Scientist: How can a minibinder cover an exposed patch of aromatic rings when charged side chains lie right beside them?

Colleague: That is the problem on this DJ-1/PfpI family protein from an unclassified Streptomyces: rings favor nonpolar cover, while charges need water or polar partners. All the structures and binding outcomes here come from computation, not measurement.

Scientist: The target sequence is: MPQSRTVVVLSFPGYQEVEFWYPVFRAREAGADLHLVTSDPEGCESHLGYPVVPTSTVEHLAGLTIDALVVPGGVGAVPVASAGQRALIGDFSVRHGHLVSSGTGTDLVRSLLGPGFTSPNWLTAPDADGMPELYRELFSRWSQK

The starting binder, 63 residues long, is: MRRRFRSRAERRRYALRVRRRLLRKLRRLFRESGDQTPRIERLLAAVEEIIEPGIDPYYFRRR

In silico complex, binder last:
């Protein structure tokens, strides 16, 4: 049954725990090929100090089709992305798959893609409370087309 | 804004409090997902397994 999706979840210093971990757990339950990519190669901590260790570097993703690129927000601040993370976001705007952002992560995406950019494959939620609806929509799209 | 800890034990206790709050919120959101299949129950169980053994602040050696 080789029909796993490739899911990349970005992480940044000060990340909102739910906006990061909810996608991670939902993707894991769905059997995704999951990649956690932090801006600092040693990892980072949430705004409350909860750590994450990266599983992959941007270089490890070269040549992979990314079915979902997830961009969580911070708390009260737009995340500061590494050059590699910025490139992933920038390239995703013209490729297949979904860009899934929330909170101030959506502000990061907008700053990189431009204030007028829209796409039917760019899914957003305003905050952590929007996670169930956001990922219900993503999985619905995967099940149909 | 930097948290200052007098020992590794104090830092660990703080991290466990953060973990507990995170788990509570995740359980609520998983229930709100509208998925009433056994997968949600397995997802909740998996959260306990992953976070409990890996809540150590130095857990980055696990995947």
């Amino acid at each position: 049954m080789p029909q796993s999706r490739t899911v990349v979840v970005l992480s940044f210093p000060g990340y909102q725990e739910v906006e990061f971990w909810y996608p991670v757990f939902r993707a894991r339950e769905a059997g995704a090929d999951l990649h956690l990519v932090t801006s600092d190669p040693e990892g980072c901590e949430s705004h409350l100090g909860y750590p994450v260790v990266p599983t992959s570097t941007v270089e490890h993703l070269a040549g992979l089709t990314i079915d979902a690129l997830v961009v969580p927000g911070g708390v009260g601040a737009v995340p500061v992305a590494s050059a590699g993370q910025r490139a992933l976001i920038g390239d995703f705007s013209v490729r297949h798959g979904h860009l899934v952002s929330s909170g101030t992560g959506t502000d990061l995406v907008r700053s990189l893609l431009g204030p007028g950019f829209t796409s039917p494959n760019w899914l957003t939620a305003p905050d952590a409370d929007g996670m169930p609806e956001l990922y219900r929509e993503l999985f619905s799209r995967w099940s149909q087309k | 804004m930097r948290r200052r800890f007098r020992s590794r034990a104090e830092r660990r206790r703080y991290a466990l409090r953060v973990r507990r709050r995170l788990l509570r919120k995740l359980r609520r959101l998983f229930r709100e997902s509208g998925d009433q299949t056994p997968r949600i129950e397995r997802l909740l169980a998996a959260v306990e397994e992953i976070i409990e053994p890996g809540i150590d602040p130095y857990y980055f050696r696990r995947r």

What happens with R19I? Binder R19, in the first helix, rests against target Y50.

Colleague: Computed binding drops sharply, and the binder has no reliable placement. Short, branched isoleucine may be unable to lie along the ring as arginine can.

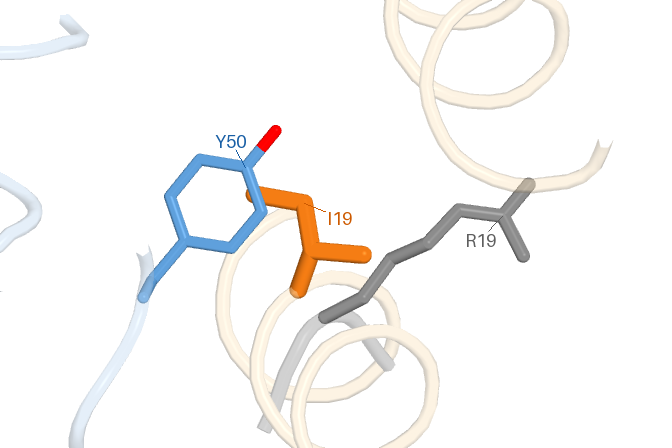
R19I beside target Y50, with the old side chain gray, the new one orange and target residues blue. Dashes in these pictures mark polar contacts in a single prediction; the text goes by what most predictions agree on, which may be fewer bonds.

Scientist: And R21I, in the same helix, where the arginine only grazes target L48?

Colleague: It is predicted to bind worse, with an uncertain docking position. So faint a contact doesn't explain the loss.

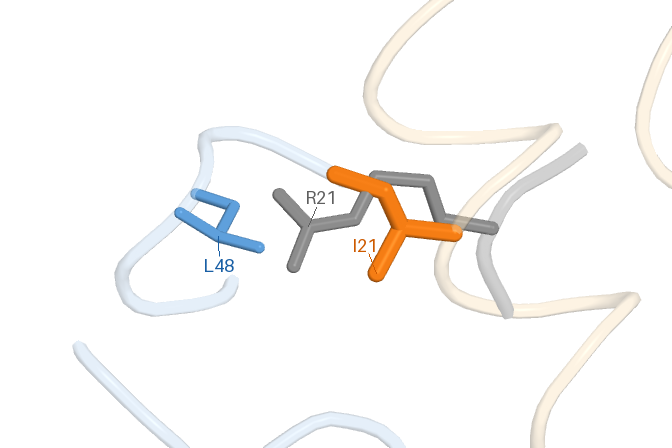
R21I near target L48.

Scientist: Farther along, the backbone of binder E32 hydrogen-bonds to target R136. What does E32L do?

Colleague: Predicted affinity falls, and no dependable arrangement emerges. Leucine keeps the backbone atoms, so perhaps the missing negative charge matters on this arginine-rich binder.

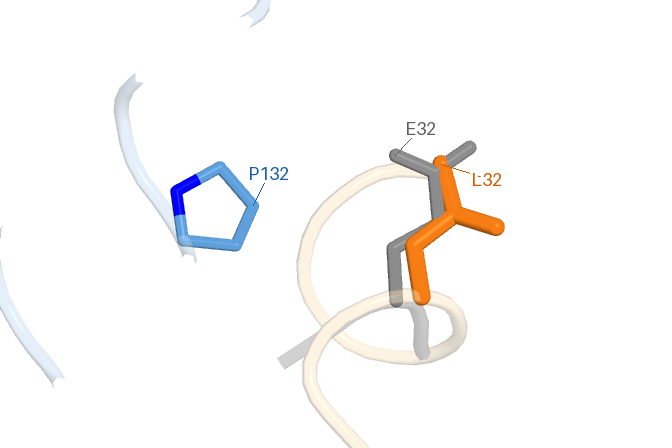
E32L near target P132.

Scientist: What about A15G? That first-helix alanine just brushes target Y50.

Colleague: It is a much poorer predicted binder, with no clear fit. Glycine's flexibility probably weakens the helix.

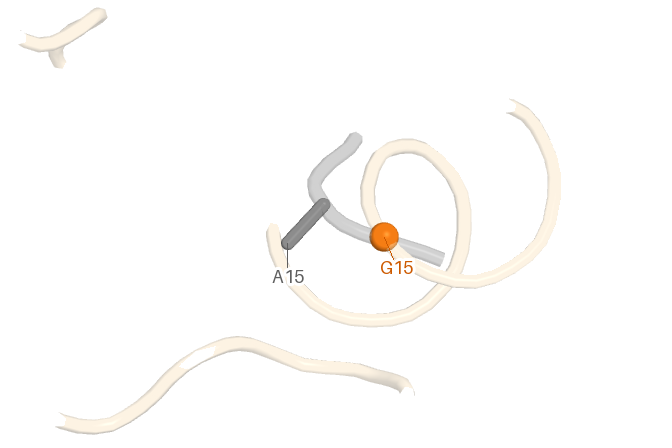
A15G, with the variant laid onto the earlier design's pose and no target residue close enough to draw.

Scientist: Binder L26, also in that helix, nestles among target W21, Y22 and F25. How does L26Q fare?

Colleague: Computed binding goes far down, and the complex becomes uncertain. A polar amide likely suits this aromatic pocket poorly.

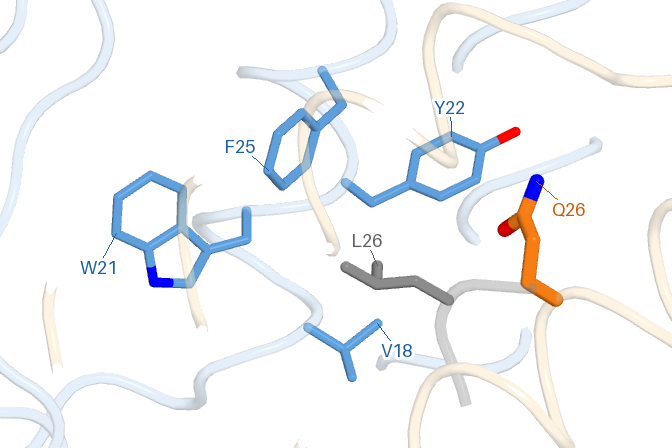
L26Q among target V18, W21, Y22 and F25, with the variant laid onto the earlier design's pose.

Scientist: In the loop after that helix, binder D35 hardly reaches target R26. What comes of D35F?

Colleague: Predicted affinity rises, making this variant the running best. The ring lies against target R26 and E29, plausibly covering the nonpolar stretches of their side chains. Binder T37 gains a hydrogen bond to target E29, though binder R42 loses its salt bridge there.

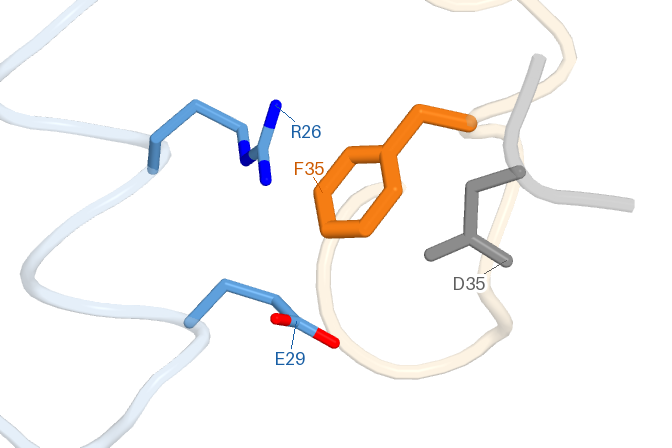
D35F beside target R26 and E29.

Scientist: With F35 in place, what about F30W? That first-helix phenylalanine touches target Y22, F25 and R26.

Colleague: The variant is predicted to bind worse. Tryptophan keeps those neighbors and hydrogen-bonds to target E29, but the binder shifts, and its F35 and T37 lose hold of E29. The larger ring seems to displace useful contacts.

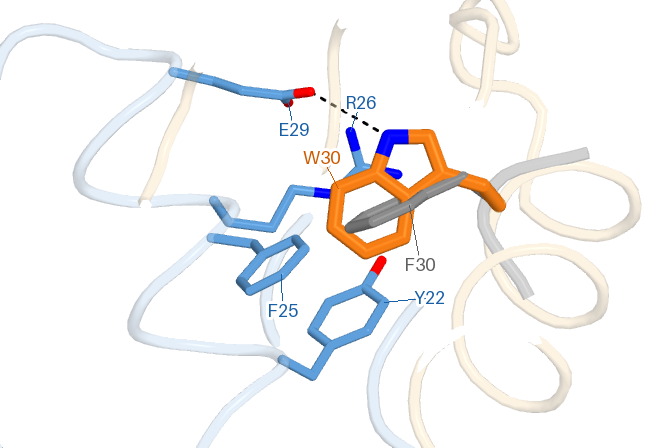
F30W with target Y22, F25, R26 and E29.

Scientist: Binder P57 sits in a later loop, against target V53 and T55. What does P57Y change?

Colleague: Computed binding stays about level, so the running best keeps proline. Tyrosine retains only target V53. As the binder shifts, its R28 gains a salt bridge to target D129 while its T37 loses the hydrogen bond to target E29. Such trades may cancel out.

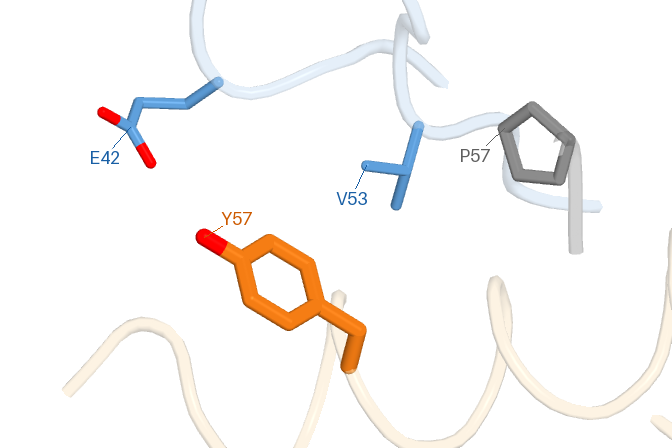
P57Y near target E42 and V53, with the old binder laid onto the new pose.

Scientist: And G54W in that loop, where glycine skims target Y50 and P51?

Colleague: Predicted affinity falls steeply. Tryptophan does press against both, but binder I55 loses its backbone hydrogen bond to target Y50. The loop may need glycine's small size or backbone freedom.

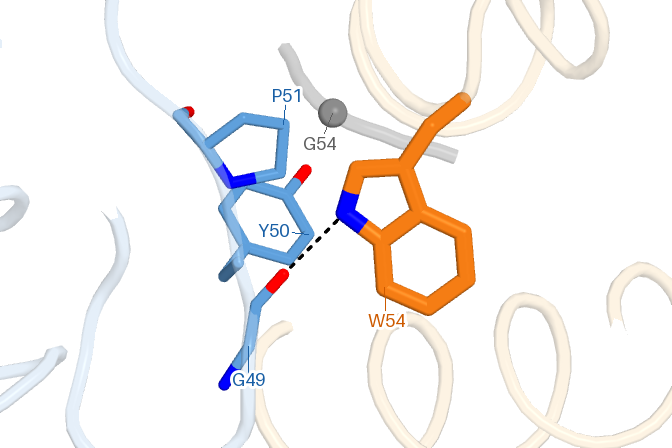
G54W by target G49, Y50 and P51, with the old binder laid onto the new pose.

Scientist: In the second helix, binder R39 leans on target E29 and hydrogen-bonds to its backbone. How does R39K compare?

Colleague: It is a better predicted binder and becomes the running best. Lysine keeps both interactions. Binder Y58 gains contact with target R28, while binder I55 leaves target W21 and Y50. The slimmer tip may fit more easily, but the contacts give no clear cause.

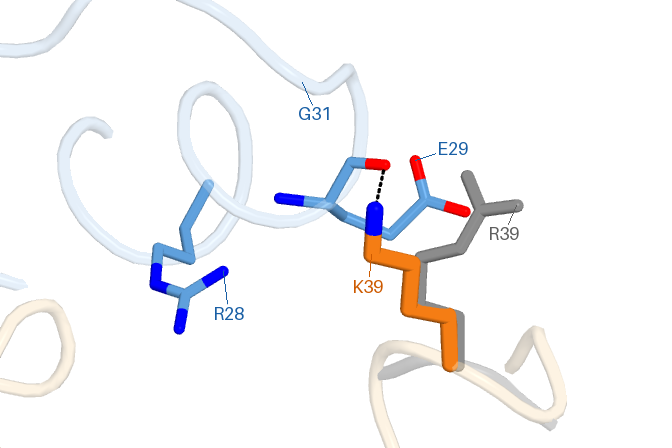
R39K with target R28, E29 and G31.

Scientist: On that background, what does R19M do where the arginine meets target Y50?

Colleague: Computed binding goes down heavily, with no trustworthy placement. Methionine is long and unbranched, so isoleucine's shape probably wasn't the whole problem. Both lack arginine's flat, charged tip, which can interact favorably with aromatic rings.

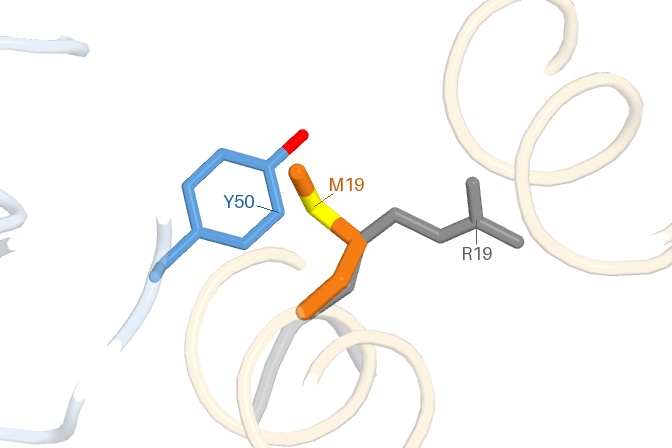
R19M beside target Y50.

Scientist: Binder L29, in the first helix, spans target Y22 and P132. What about L29A?

Colleague: That variant is predicted to bind far worse. Alanine still meets target Y22 but no longer P132, and binder L22 loses target V18. Leucine's length appears necessary to fill the gap.

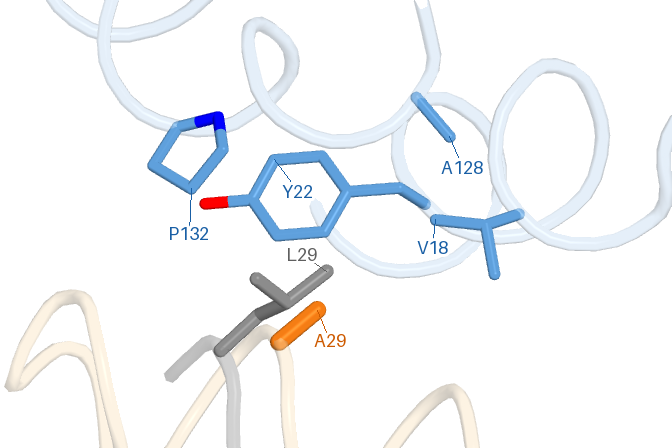
L29A among target V18, Y22, A128 and P132.

Scientist: In the third helix, binder Y59 lies against target T55. What follows from Y59K?

Colleague: Predicted affinity falls. Lysine makes no lasting contact with the target, so the ring's broad surface may be what helps here.

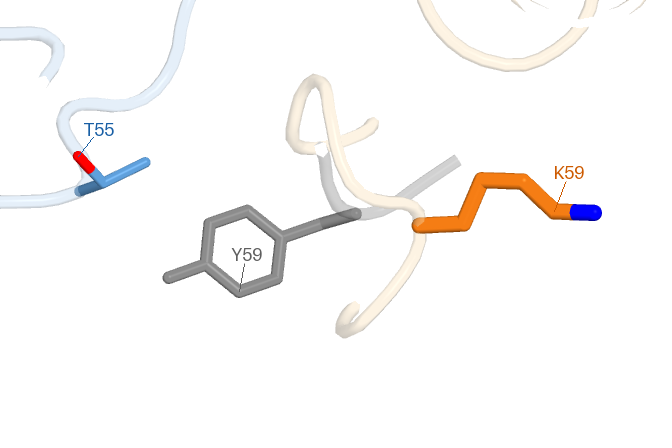
Y59K near target T55.

Scientist: What does L26Y do to the leucine's seat among target W21, Y22 and F25?

Colleague: Computed binding plunges, and the binder's position is unresolved. Tyrosine is bulkier and carries a hydroxyl. Taken with glutamine, this suggests the pocket needs a nonpolar side chain of about leucine's size.

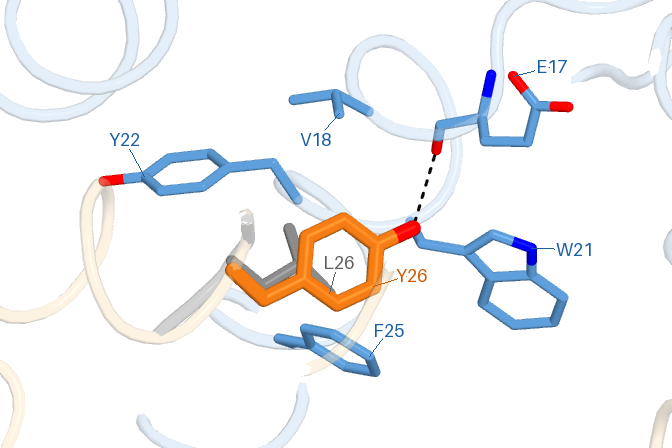
L26Y among target E17, V18, W21, Y22 and F25.

Scientist: Binder V47, in the second helix, touches target F25. How does V47A do?

Colleague: Computed binding goes up, and the mutation joins F35 and K39 in the running best. Alanine still reaches target F25. Binder P53 now meets target Y50 and P51, and the backbone of binder G54 hydrogen-bonds to target Y50. A smaller, helix-friendly residue may let the following loop settle closer.

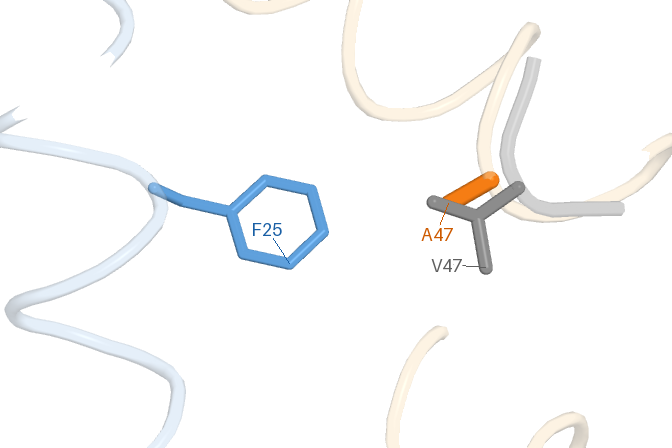
V47A against target F25.

Scientist: Binder G54 now makes backbone hydrogen bonds with target Y50 and V53. What about G54H?

Colleague: This is a far poorer predicted binder. Histidine contacts target W21, V52 and V53 and hydrogen-bonds to the V53 backbone. But the Y50 bond goes, the binder shifts, and its F35 and T37 lose interactions with target E29. As with tryptophan, a bulky side chain seems to disturb the loop's fit.

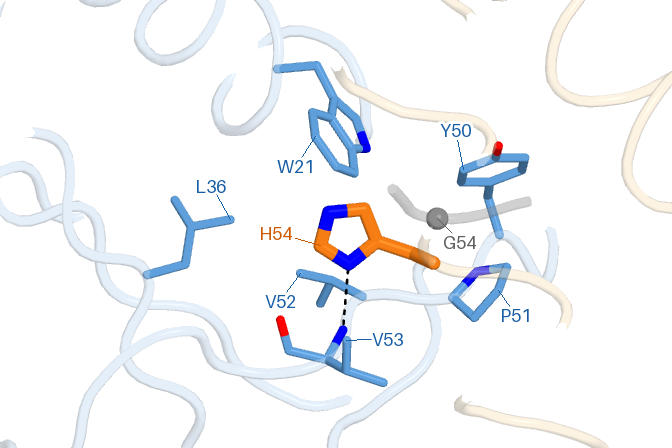
G54H among target W21, L36, Y50, P51, V52 and V53.

Scientist: Binder R19 still rests on target Y50. What does R19M do with A47 present?

Colleague: Predicted affinity falls, though less steeply than before. Methionine does contact target Y50, but binder V18 and P53 both lose that ring. Arginine may help organize the contacts around it.

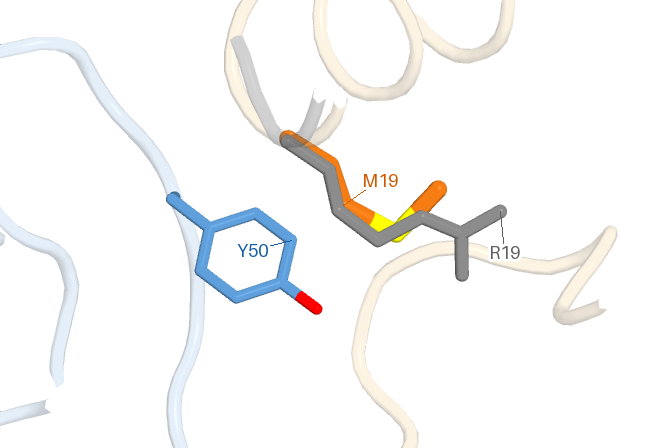
R19M next to target Y50.

Scientist: Binder K39 now hydrogen-bonds to the backbone of target R28 and lies against target E29. And K39I?

Colleague: It is predicted to bind much worse. Isoleucine scarcely reaches target E29, and its side chain cannot hydrogen-bond. The binder shifts, and its T37 loses the bond to E29 too. The position seems to need the reach and polar tip that lysine and arginine share.

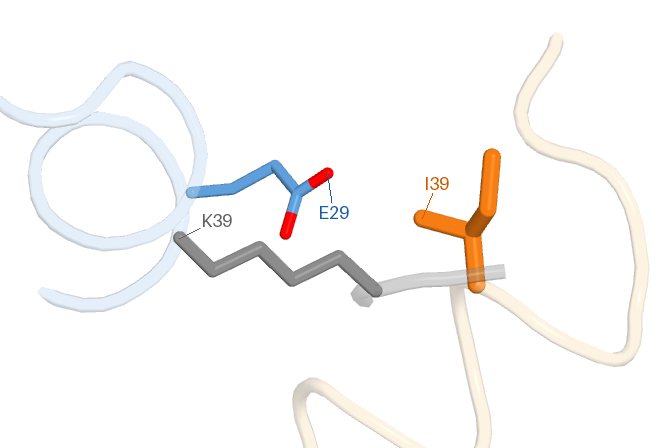
K39I near target E29, with the old binder laid onto the new pose.

Scientist: Which design is best overall?

Colleague: The one carrying D35F, R39K and V47A. It is predicted to bind far better than the start, with a confidently modelled interface.

Its sequence is: MRRRFRSRAERRRYALRVRRRLLRKLRRLFRESGFQTPKIERLLAAAEEIIEPGIDPYYFRRR

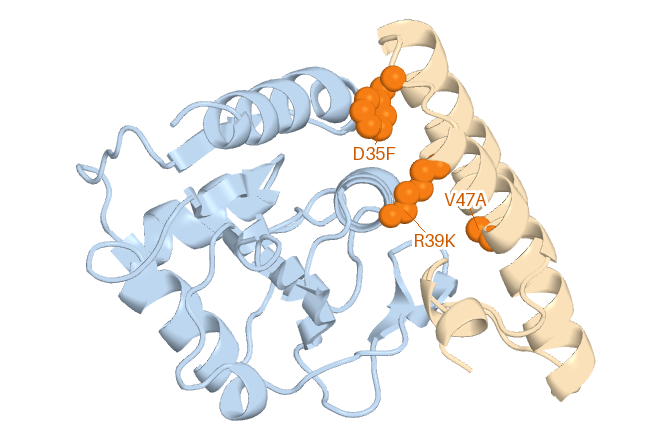
The final complex, with the target pale blue, the binder pale orange and the side chains that differ from the start as orange spheres.

Scientist: So what does this target want from a binder?

Colleague: The predictions favor closely fitted nonpolar cover for target W21, Y22, F25 and P132, supplied by binder L22, L26, L29 and F30, with a small alanine at binder 47. Around target R26, R28 and E29, they favor a ring at binder 35, the hydrogen bond from binder T37, and lysine at binder 39. Near target Y50, they favor arginine at binder 19 and glycine at binder 54, whose backbone bonds to the target.

They disfavor a polar or larger residue at binder 26, a larger ring at 30, trimming 29, bulk at 54, glycine at 15, lysine at 59, and the nonpolar replacements tried at 19, 21, 32 and 39. An added contact is a poor bargain in these models when it unseats the ones around it.